The starting design was a nanobody (VHH) set against a largely helical face of its target, a type II toxin-antitoxin system VapC family toxin from uncultured Jannaschia sp.

Target: MLLDTHVLIWAMLAPDLLSGSARDALLDATERCVSAASLYEITCKAMLGKWPEVEKLLSVDLDTRLRSDGFEVIPASGAVMELAGRLAWAHRDPFDRIIVATALERAMPVVSKDETLDTVPGGRVQRIW

Starting design: QVQLQESGGGLVQPGGSLRLSCAASGRSISSYAMSWFRQAPGKEREFVAVALPLLGRTFYADSVQGRFTVSRDDAKNTVYLQMNSLKPEDTAVYYCAIIKIDRDGDVYSYWGQGTQVTVSA

Co-folded model of the target and the binder:
């Protein structure tokens, strides 16, 4: 399964915001994946000064820590980035488009609260929430 | 509200060990990231370790990796920091903290009063 950025943050810092299904999927998963785009999104938000304590946590190399904890951090390949740009999907958020393109390429469901993912044409994205 | 009380600090020789405890009251810690920070005199407070609430994940500052172990006992509402191979640079006041993000994405934290750890010959 592929986590969206909010689900990753909530799993770390606010698991009571996860749905029962999302929590169960995370606990039972044989494979937990995140996009490298989510790591950029988190660190970018921390650098805007909203999260001084989270910024200190991020100083411990989040990529390395996630990998050592059994997460797969999926890079945004050229092919994924081109697919993200070409998606016939009205939603324009680049992070969401990269996450969706990654899920399609890897044939993975996405753990996400965002019902907008259900609007990907052809129902090609399975969302867990 | 959650109240945090640290204990287990003291004076120890280099190479020695200490175990810090942080007892939480008012709420269960099962849904919180439980962190240790430290502050040496004249320095900024720095991250030491965190025990995340989901999946049992732990993260450490590079300066303590391999020497310190954070653990949690949710049934006792307590988090621990086992500190081994202590060095004089580990001398600081150690704080237990809860870090949480709310529904709006704002971060807030609660801090204990701190416990002094002194590593000297």
């Amino acid at each position: 399964m592929l986590l969206d950025t909010h689900v990753l943050i909530w799993a770390m810092l606010a698991p009571d915001l996860l749905s029962g299904s999302a929590r169960d999927a995370l606990l039972d998963a044989t494979e937990r994946c995140v996009s490298a785009a989510s790591l950029y999104e988190i660190t970018c938000k921390a650098m805007l000064g909203k999260w001084p304590e989270v910024e200190k946590l991020l100083s411990v190399d989040l990529d390395t820590r996630l990998r050592s904890d059994g997460f797969e951090v999926i890079p945004a390949s050229g092919a994924v980035m081109e697919l993200a740009g070409r998606l016939a999907w009205a939603h324009r958020d680049p992070f969401d488009r990269i996450i969706v393109a990654t899920a399609l390429e890897r044939a993975m469901p996405v753990v996400s609260k965002d019902e907008t993912l259900d609007t990907v044409p052809g129902g090609r994205v399975q969302r867990i929430w | 509200q959650v109240q945090l009380q640290e204990s287990g600090g003291g004076l120890v020789q280099p190479g020695g060990s200490l175990r810090l405890s942080c007892a939480a009251s008012g709420r269960s810690i099962s849904s919180y990231a439980m962190s240790w920070f430290r502050q040496a005199p004249g320095k900024e407070r720095e991250f030491v370790a965190v025990a995340l609430p989901l999946l049992g994940r732990t993260f450490y500052a590079d300066s303590v990796q391999g020497r310190f172990t954070v653990s949690r006992d949710d049934a006792k509402n307590t988090v621990y920091l086992q500190m081994n191979s202590l060095k004089p640079e580990d001398t600081a006041v150690y704080y237990c903290a809860i870090i949480k993000i709310d529904r709006d994405g704002d971060v807030y934290s609660y801090w204990g009063q701190g416990t002094q750890v002194t590593v000297s010959a």

Residues are numbered sequentially along each chain, without an antibody numbering scheme. All structures and outcomes here were computed, and none was measured in a laboratory.

The binder's CDR2 laid L52, P53, L54 and L55 across a mostly nonpolar patch that included target A11, M12, P15, L27 and F71, while binder R57 sat near another positive charge, target R32. From CDR3, I101 and V107 leaned on target W51. The framework also took part, with F37 and F47 resting on the stretch from target K56 to V60, and binder Y60 and Q65 hydrogen bonding to target R65. Each round was built on, and compared with, the best design so far, called the incumbent.

## Round 1

L54F+R57M was predicted to bind far more tightly and became the incumbent. Binder L54 had reached only target A11 and L27, whereas the phenylalanine also met P15, L18, R23 and L26. Methionine at binder 57 gave up a hydrogen bond to the target D69 backbone, but removed the like-charge pairing with target R32 and added contact with F71. Binder T58 gained a backbone hydrogen bond to target D69. Fuller nonpolar packing and less repulsion probably both helped, though their shares cannot be separated.

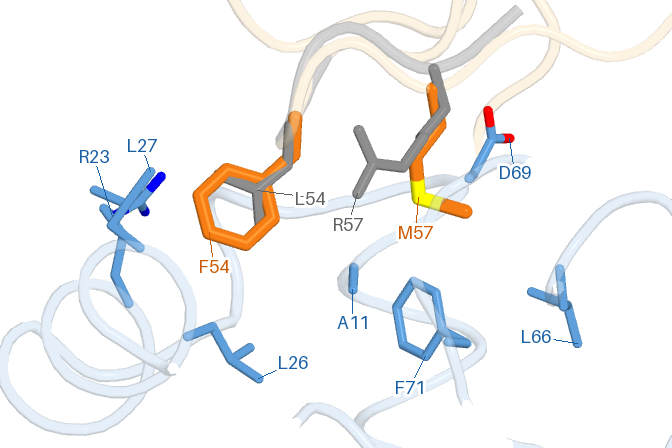
L54F+R57M near target A11, R23, L26, L27, D69 and F71, with old side chains gray, new ones orange and target residues blue. Only one of the repeated predictions is pictured each time, with dashes for its possible hydrogen bonds; the text counts only contacts that most of the models share.

## Round 2

T58R+V107I was predicted to be tolerated, with no clear change, so the incumbent stayed. Binder 58 held target D69 through its backbone, which arginine could do as well as threonine. Isoleucine at binder 107 touched target W51 and V54, just as valine had. A few contacts shifted elsewhere without evident benefit.

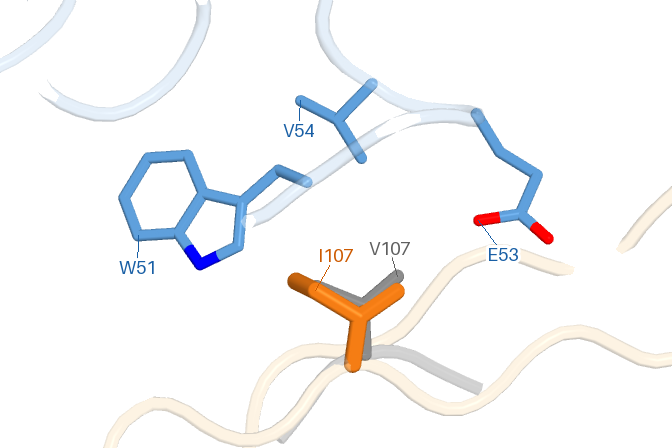
V107I beside target W51, E53 and V54.

## Round 3

F54Y+I99R+D102N was predicted to be severely damaging. The variant could not be placed reliably, leaving only the old contacts as clues. Binder F54 had occupied the nonpolar pocket, I99 had rested on target E53, and D102 had only grazed target L17. Arginine might seem a good partner for that glutamate, but a nearby opposite charge does not guarantee a salt bridge.

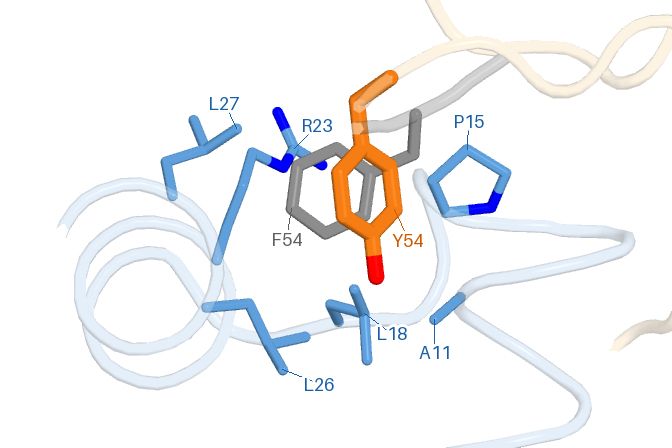
F54Y among target A11, P15, L18, R23, L26 and L27.

## Round 4

With S31K+F54V+I101K, the nanobody was predicted to bind much more weakly, and no dependable complex emerged. Binder S31 had touched target D16, a plausible partner for lysine. However, valine shortened the side chain at binder 54, and I101K put a charge where isoleucine had met target I9, L13 and W51. Either could have outweighed any new attraction.

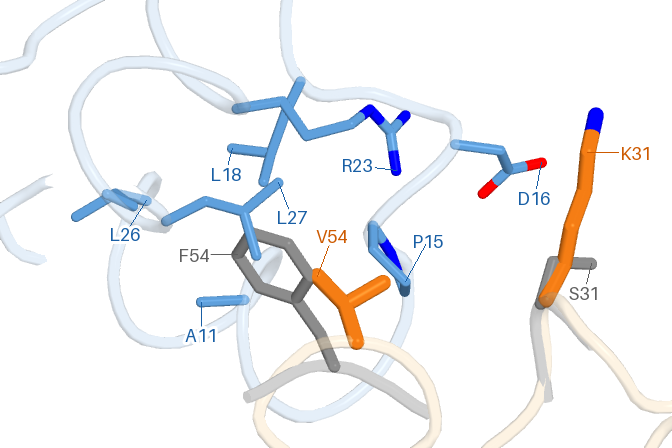
S31K+F54V laid onto the earlier design's pose, near target A11, P15, D16, L18 and L27.

## Round 5

S31G+F54S was predicted to bind far more weakly. Its position on the target was uncertain, but a small polar serine could hardly replace a ring spanning target A11, P15, L18 and L27. That seems a likelier cause than removing the binder's S31 side chain from target D16, although neither was tested alone.

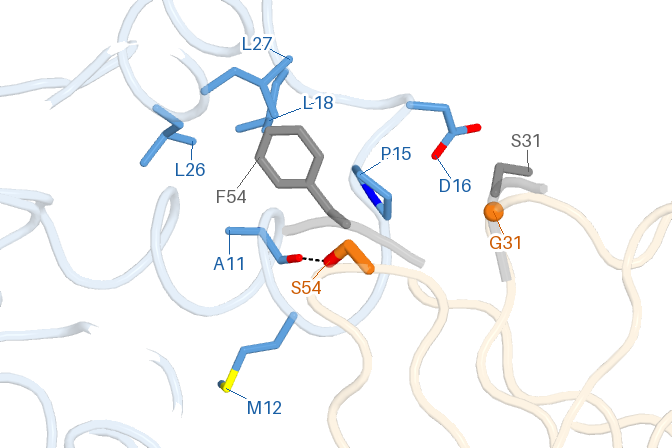
S31G+F54S with target A11, M12, P15, D16, L18 and L27.

## Round 6

The pair L55R+I99V was predicted to be very damaging, and it yielded no trustworthy arrangement. Binder L55 had lain against target L27, R32 and F71, so arginine would bring a positive charge to two nonpolar residues and another arginine. Shortening binder I99 beside target E53 looks milder, but may have contributed.

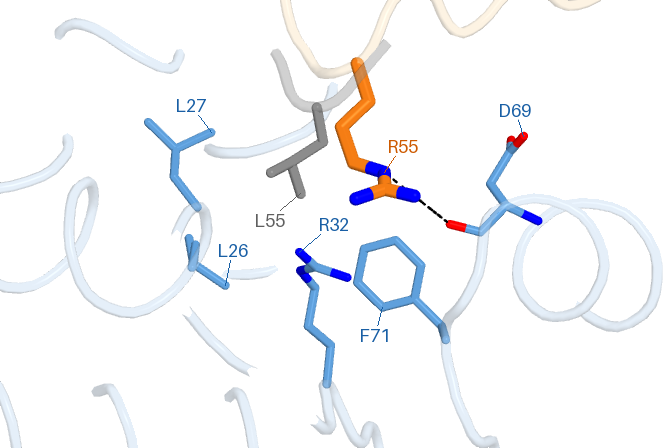
L55R near target L26, L27, R32, D69 and F71.

## Round 7

F54Y+I99F was predicted to bind more weakly. Tyrosine kept the pocket contacts of binder F54 and added a hydrogen bond to the target R23 backbone. Binder F99 still touched target E53, while binder S109 stopped packing against it. Burying a hydroxyl may have cost more than the new bond returned, or the ring at 99 may have disturbed its neighbours. Because tyrosine fitted here, it probably did not cause the collapse in round 3 by itself.

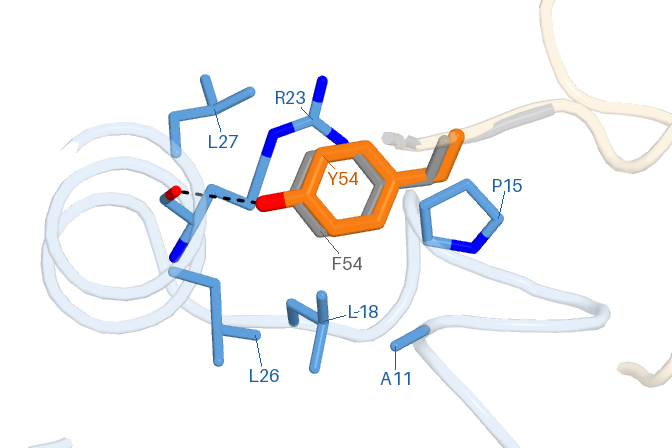
F54Y with target R23 and nearby A11, P15, L18, L26 and L27.

## Round 8

A33G+L55F+T58P was predicted to be strongly damaging. The ring at binder 55 left target L27 and R32 for A11, M12, L66 and D69, keeping F71, and binder F54 lost target L26, which suggests crowding. Proline, which has no backbone NH, lost the hydrogen bond from binder 58 to target D69. Binder 33 gave up its faint contact with target M12 and L13, and the bond from binder Q65 to target R65 also disappeared.

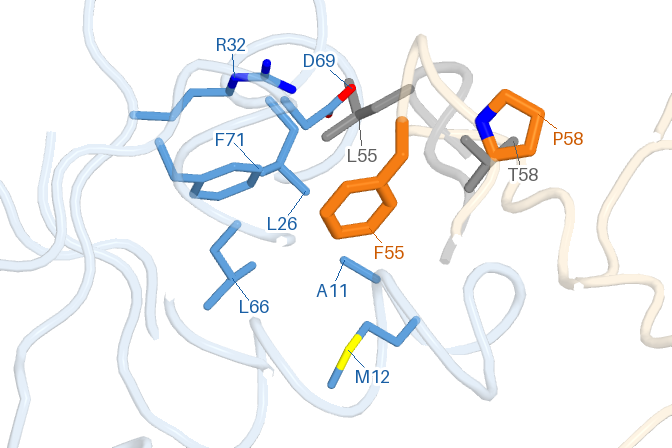
L55F+T58P among target A11, M12, R32, L66, D69 and F71.

## Round 9

S31G+I101L+S109V was predicted to be advantageous, and all three substitutions joined L54F+R57M in the incumbent. Leucine at binder 101 kept target L13 and W51 while exchanging I9 for A14, perhaps because branching farther from the backbone suited this surface. Binder V109 still lay against target E53, without serine's hydrogen bond, and binder G31 only brushed target residues 13 to 16. No single change can take the credit, but the presence of S31G here points further toward F54S as the problem in round 5.

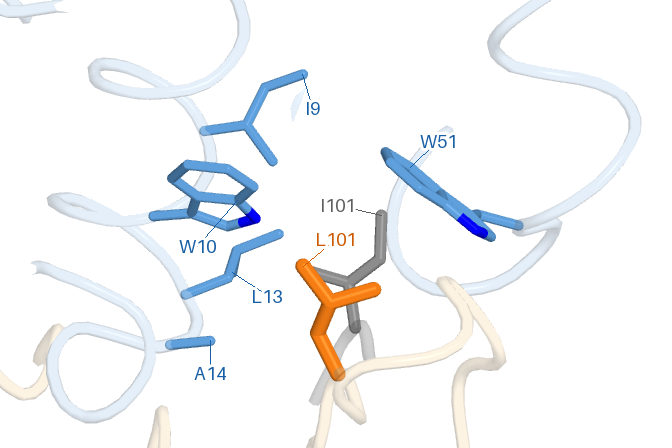
I101L beside target I9, W10, L13, A14 and W51.

## Round 10

For L52K+T58H, binding was predicted to be much weaker, with no reliable placement. Binder L52 had covered target M12, and burying a lysine there would probably be costly. Binder 58, bonded through its backbone to target D69, had accepted arginine in round 2, making histidine the less likely culprit.

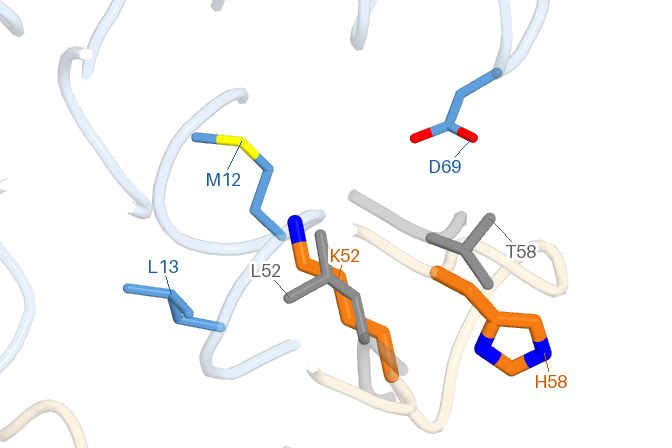
L52K+T58H near target M12, L13 and D69.

## Round 11

P53A+M57R+V107F was predicted to be highly damaging, and the complex was too uncertain to read. Binder P53 had touched target M12 and P15 and probably stiffened CDR2. Arginine at binder 57 risked renewed repulsion from target R32, while phenylalanine at 107 may have been too bulky against target W51 and V54, where valine and isoleucine both fitted.

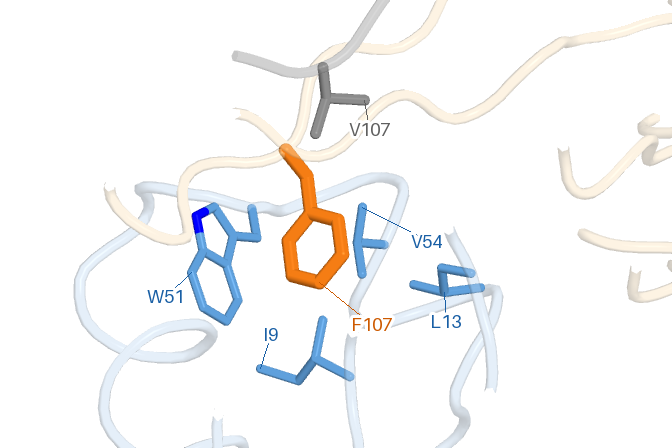
V107F with target I9, L13, W51 and V54.

## Round 12

The variant F54S+L55N+M57R was predicted to bind far more weakly and found no convincing position. These binder residues had formed a nonpolar surface over target A11, M12, L27, F71 and their neighbours. Making all three polar or charged presumably removed much of the benefit of shielding that patch from water.

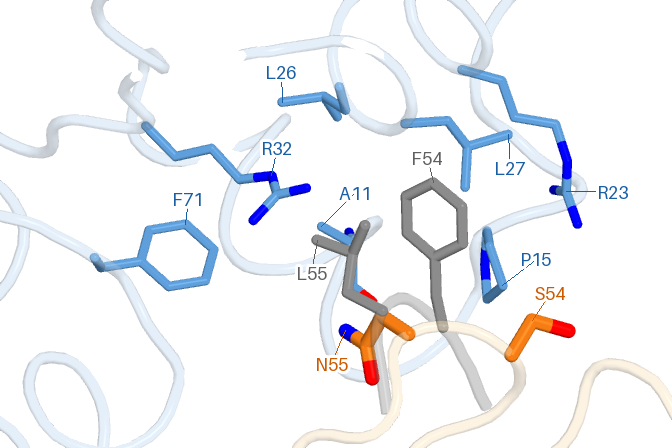
F54S+L55N laid onto the earlier design's pose, near target A11, P15, L27, R32 and F71.

## Round 13

F54E+I99M+R103Y was predicted to be severely damaging, with no dependable new contacts to inspect. Glutamate at binder 54 would put a charge into a mostly nonpolar pocket, a likely penalty even with target R23 nearby. Binder I99 had only skimmed target V54 and L57, and binder R103 had leaned on target L17, so less seemed at stake there.

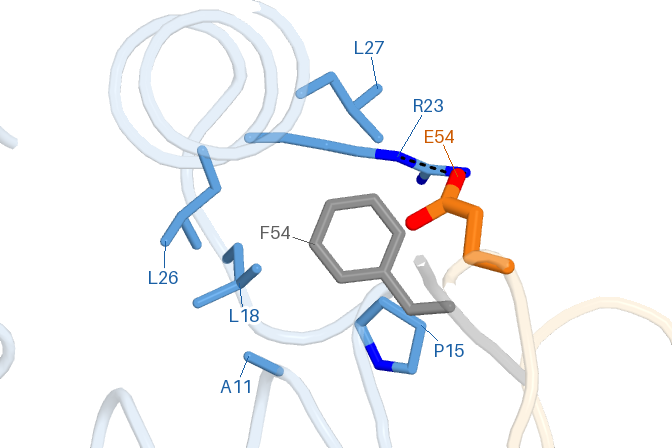
F54E among target A11, P15, L18, R23, L26 and L27.

## Round 14

With L101I+D102M, the design was predicted to bind much more weakly. Isoleucine at binder 101 kept target L13 but lost A14 and W51, while M102 remained at the fringe of target L17. Binder P53 also lost target M12, although F59 gained target V60. Poorer packing at 101 is a plausible cause, yet isoleucine had reached target W51 before round 9, so its fit apparently depended on the surrounding sequence.

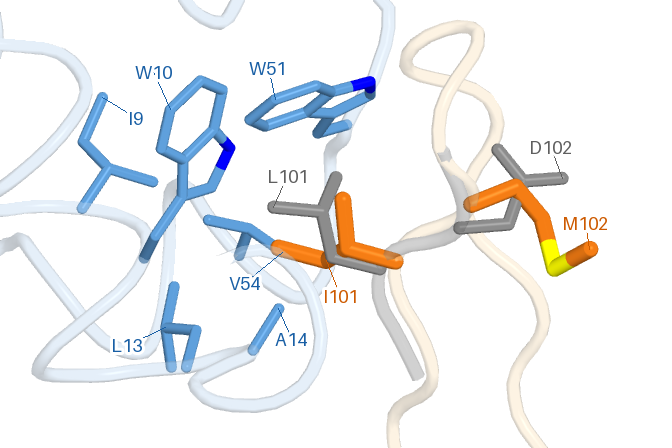
L101I+D102M near target I9, L13, A14, W51 and V54.

## Round 15

G56K+M57Q+L101I was predicted to be very damaging. Glutamine at binder 57 hydrogen bonded to target D69 but gave up methionine's contacts with target M12 and F71. Binder I101 again held only target L13, and the new lysine found no steady partner. Binder F47 and P53 lost packing while V50 and I99 gained some. The added polar bond apparently could not repay the nonpolar contact lost.

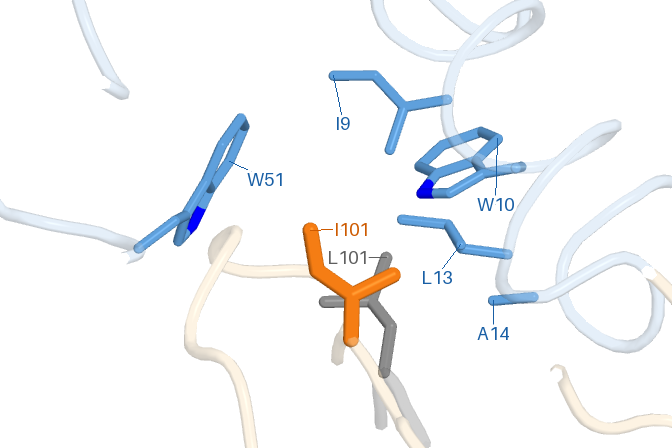
L101I beside target I9, W10, L13, A14 and W51.

## Round 16

P53A+F54A+M57R was predicted to bind far more weakly, and its placement was unresolved. The alanines removed both binder rings that had touched target P15 and would leave the pocket largely empty. Arginine at binder 57 had allowed a defined complex in the starting design, so it was probably not the whole explanation.

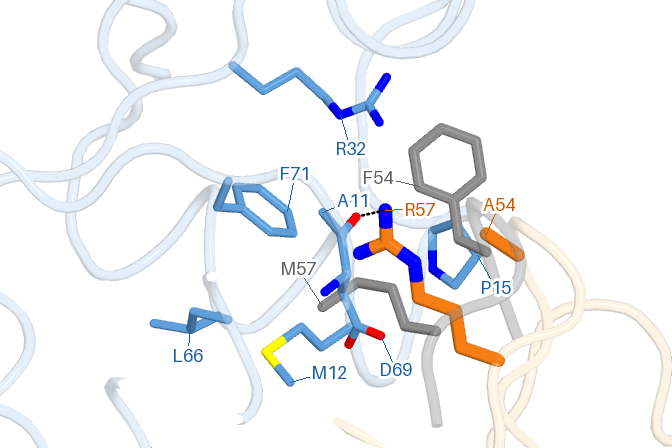
F54A+M57R near target A11, M12, P15, R32, D69 and F71.

## Round 17

The combination L55V+F59L+L101I was predicted to be strongly damaging and gave no reliable complex. Binder F59 had spanned target M12, L57, L62 and R65, and binder L55 had reached target L27, R32 and F71. All three replacements were nonpolar, which suggests that reach and shape mattered as well as hydrophobicity.

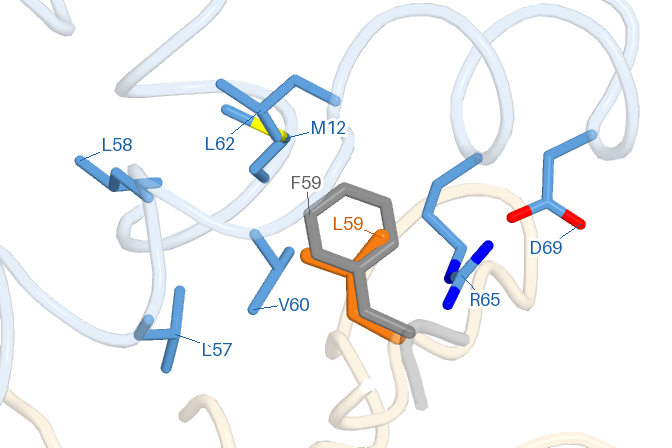
F59L among target M12, L57, V60, L62 and R65.

## Round 18

F54L+F59M+R103M was predicted to bind much more weakly. Leucine at binder 54 lost target L18, R23 and L26, and methionine at binder 59 lost target M12 and L57, while binder M103 kept target L17. The bond from binder T58 to target D69 and the contact of binder L101 with target W51 also vanished. Removing the two aromatic rings may have loosened the wider interface.

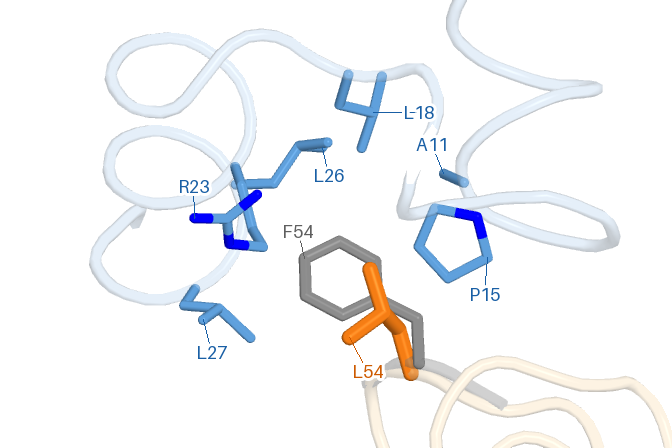
F54L with target A11, P15, L18, R23, L26 and L27.

## The final design

The best design was the incumbent from round 9, carrying S31G+L54F+R57M+I101L+S109V. It was predicted to bind far more tightly than the start, with a confidently modelled interface.

Final design: QVQLQESGGGLVQPGGSLRLSCAASGRSISGYAMSWFRQAPGKEREFVAVALPFLGMTFYADSVQGRFTVSRDDAKNTVYLQMNSLKPEDTAVYYCAIIKLDRDGDVYVYWGQGTQVTVSA

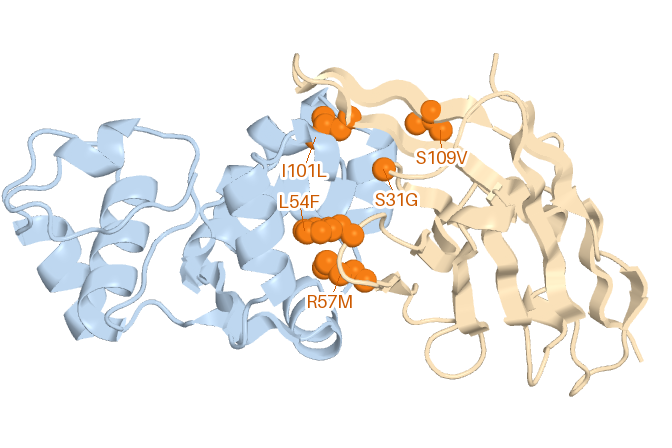
The final complex, with the target pale blue, the binder pale orange and side chains that differ from the start as orange spheres.

The predictions favor a binder with a closely fitted, nonpolar CDR2. Its centre is F54, in the pocket formed by target A11, P15, L18, R23, L26 and L27. Around it, binder L52 and P53 cover target M12, L55 meets target L27 and F71, and uncharged M57 bridges target M12 and F71. A second ring, binder F59, spans target M12, L57 and L62. In CDR3, they favor leucine at 101 and valine or isoleucine at 107, both against target W51.

Polar contacts support this core, with binder T58 and G105 making backbone hydrogen bonds to target D69 and W51 respectively, and framework Y60, D62 and Q65 engaging target R65. The predictions argue against shrinking the rings at binder 54 and 59, putting charged or polar side chains at 52, 54, 55, 57 or 101, changing the size of L55, or placing proline at 58. Since substitutions always came in groups, these preferences are inferences, but together they favor preserving nonpolar fit over trading it for an extra hydrogen bond.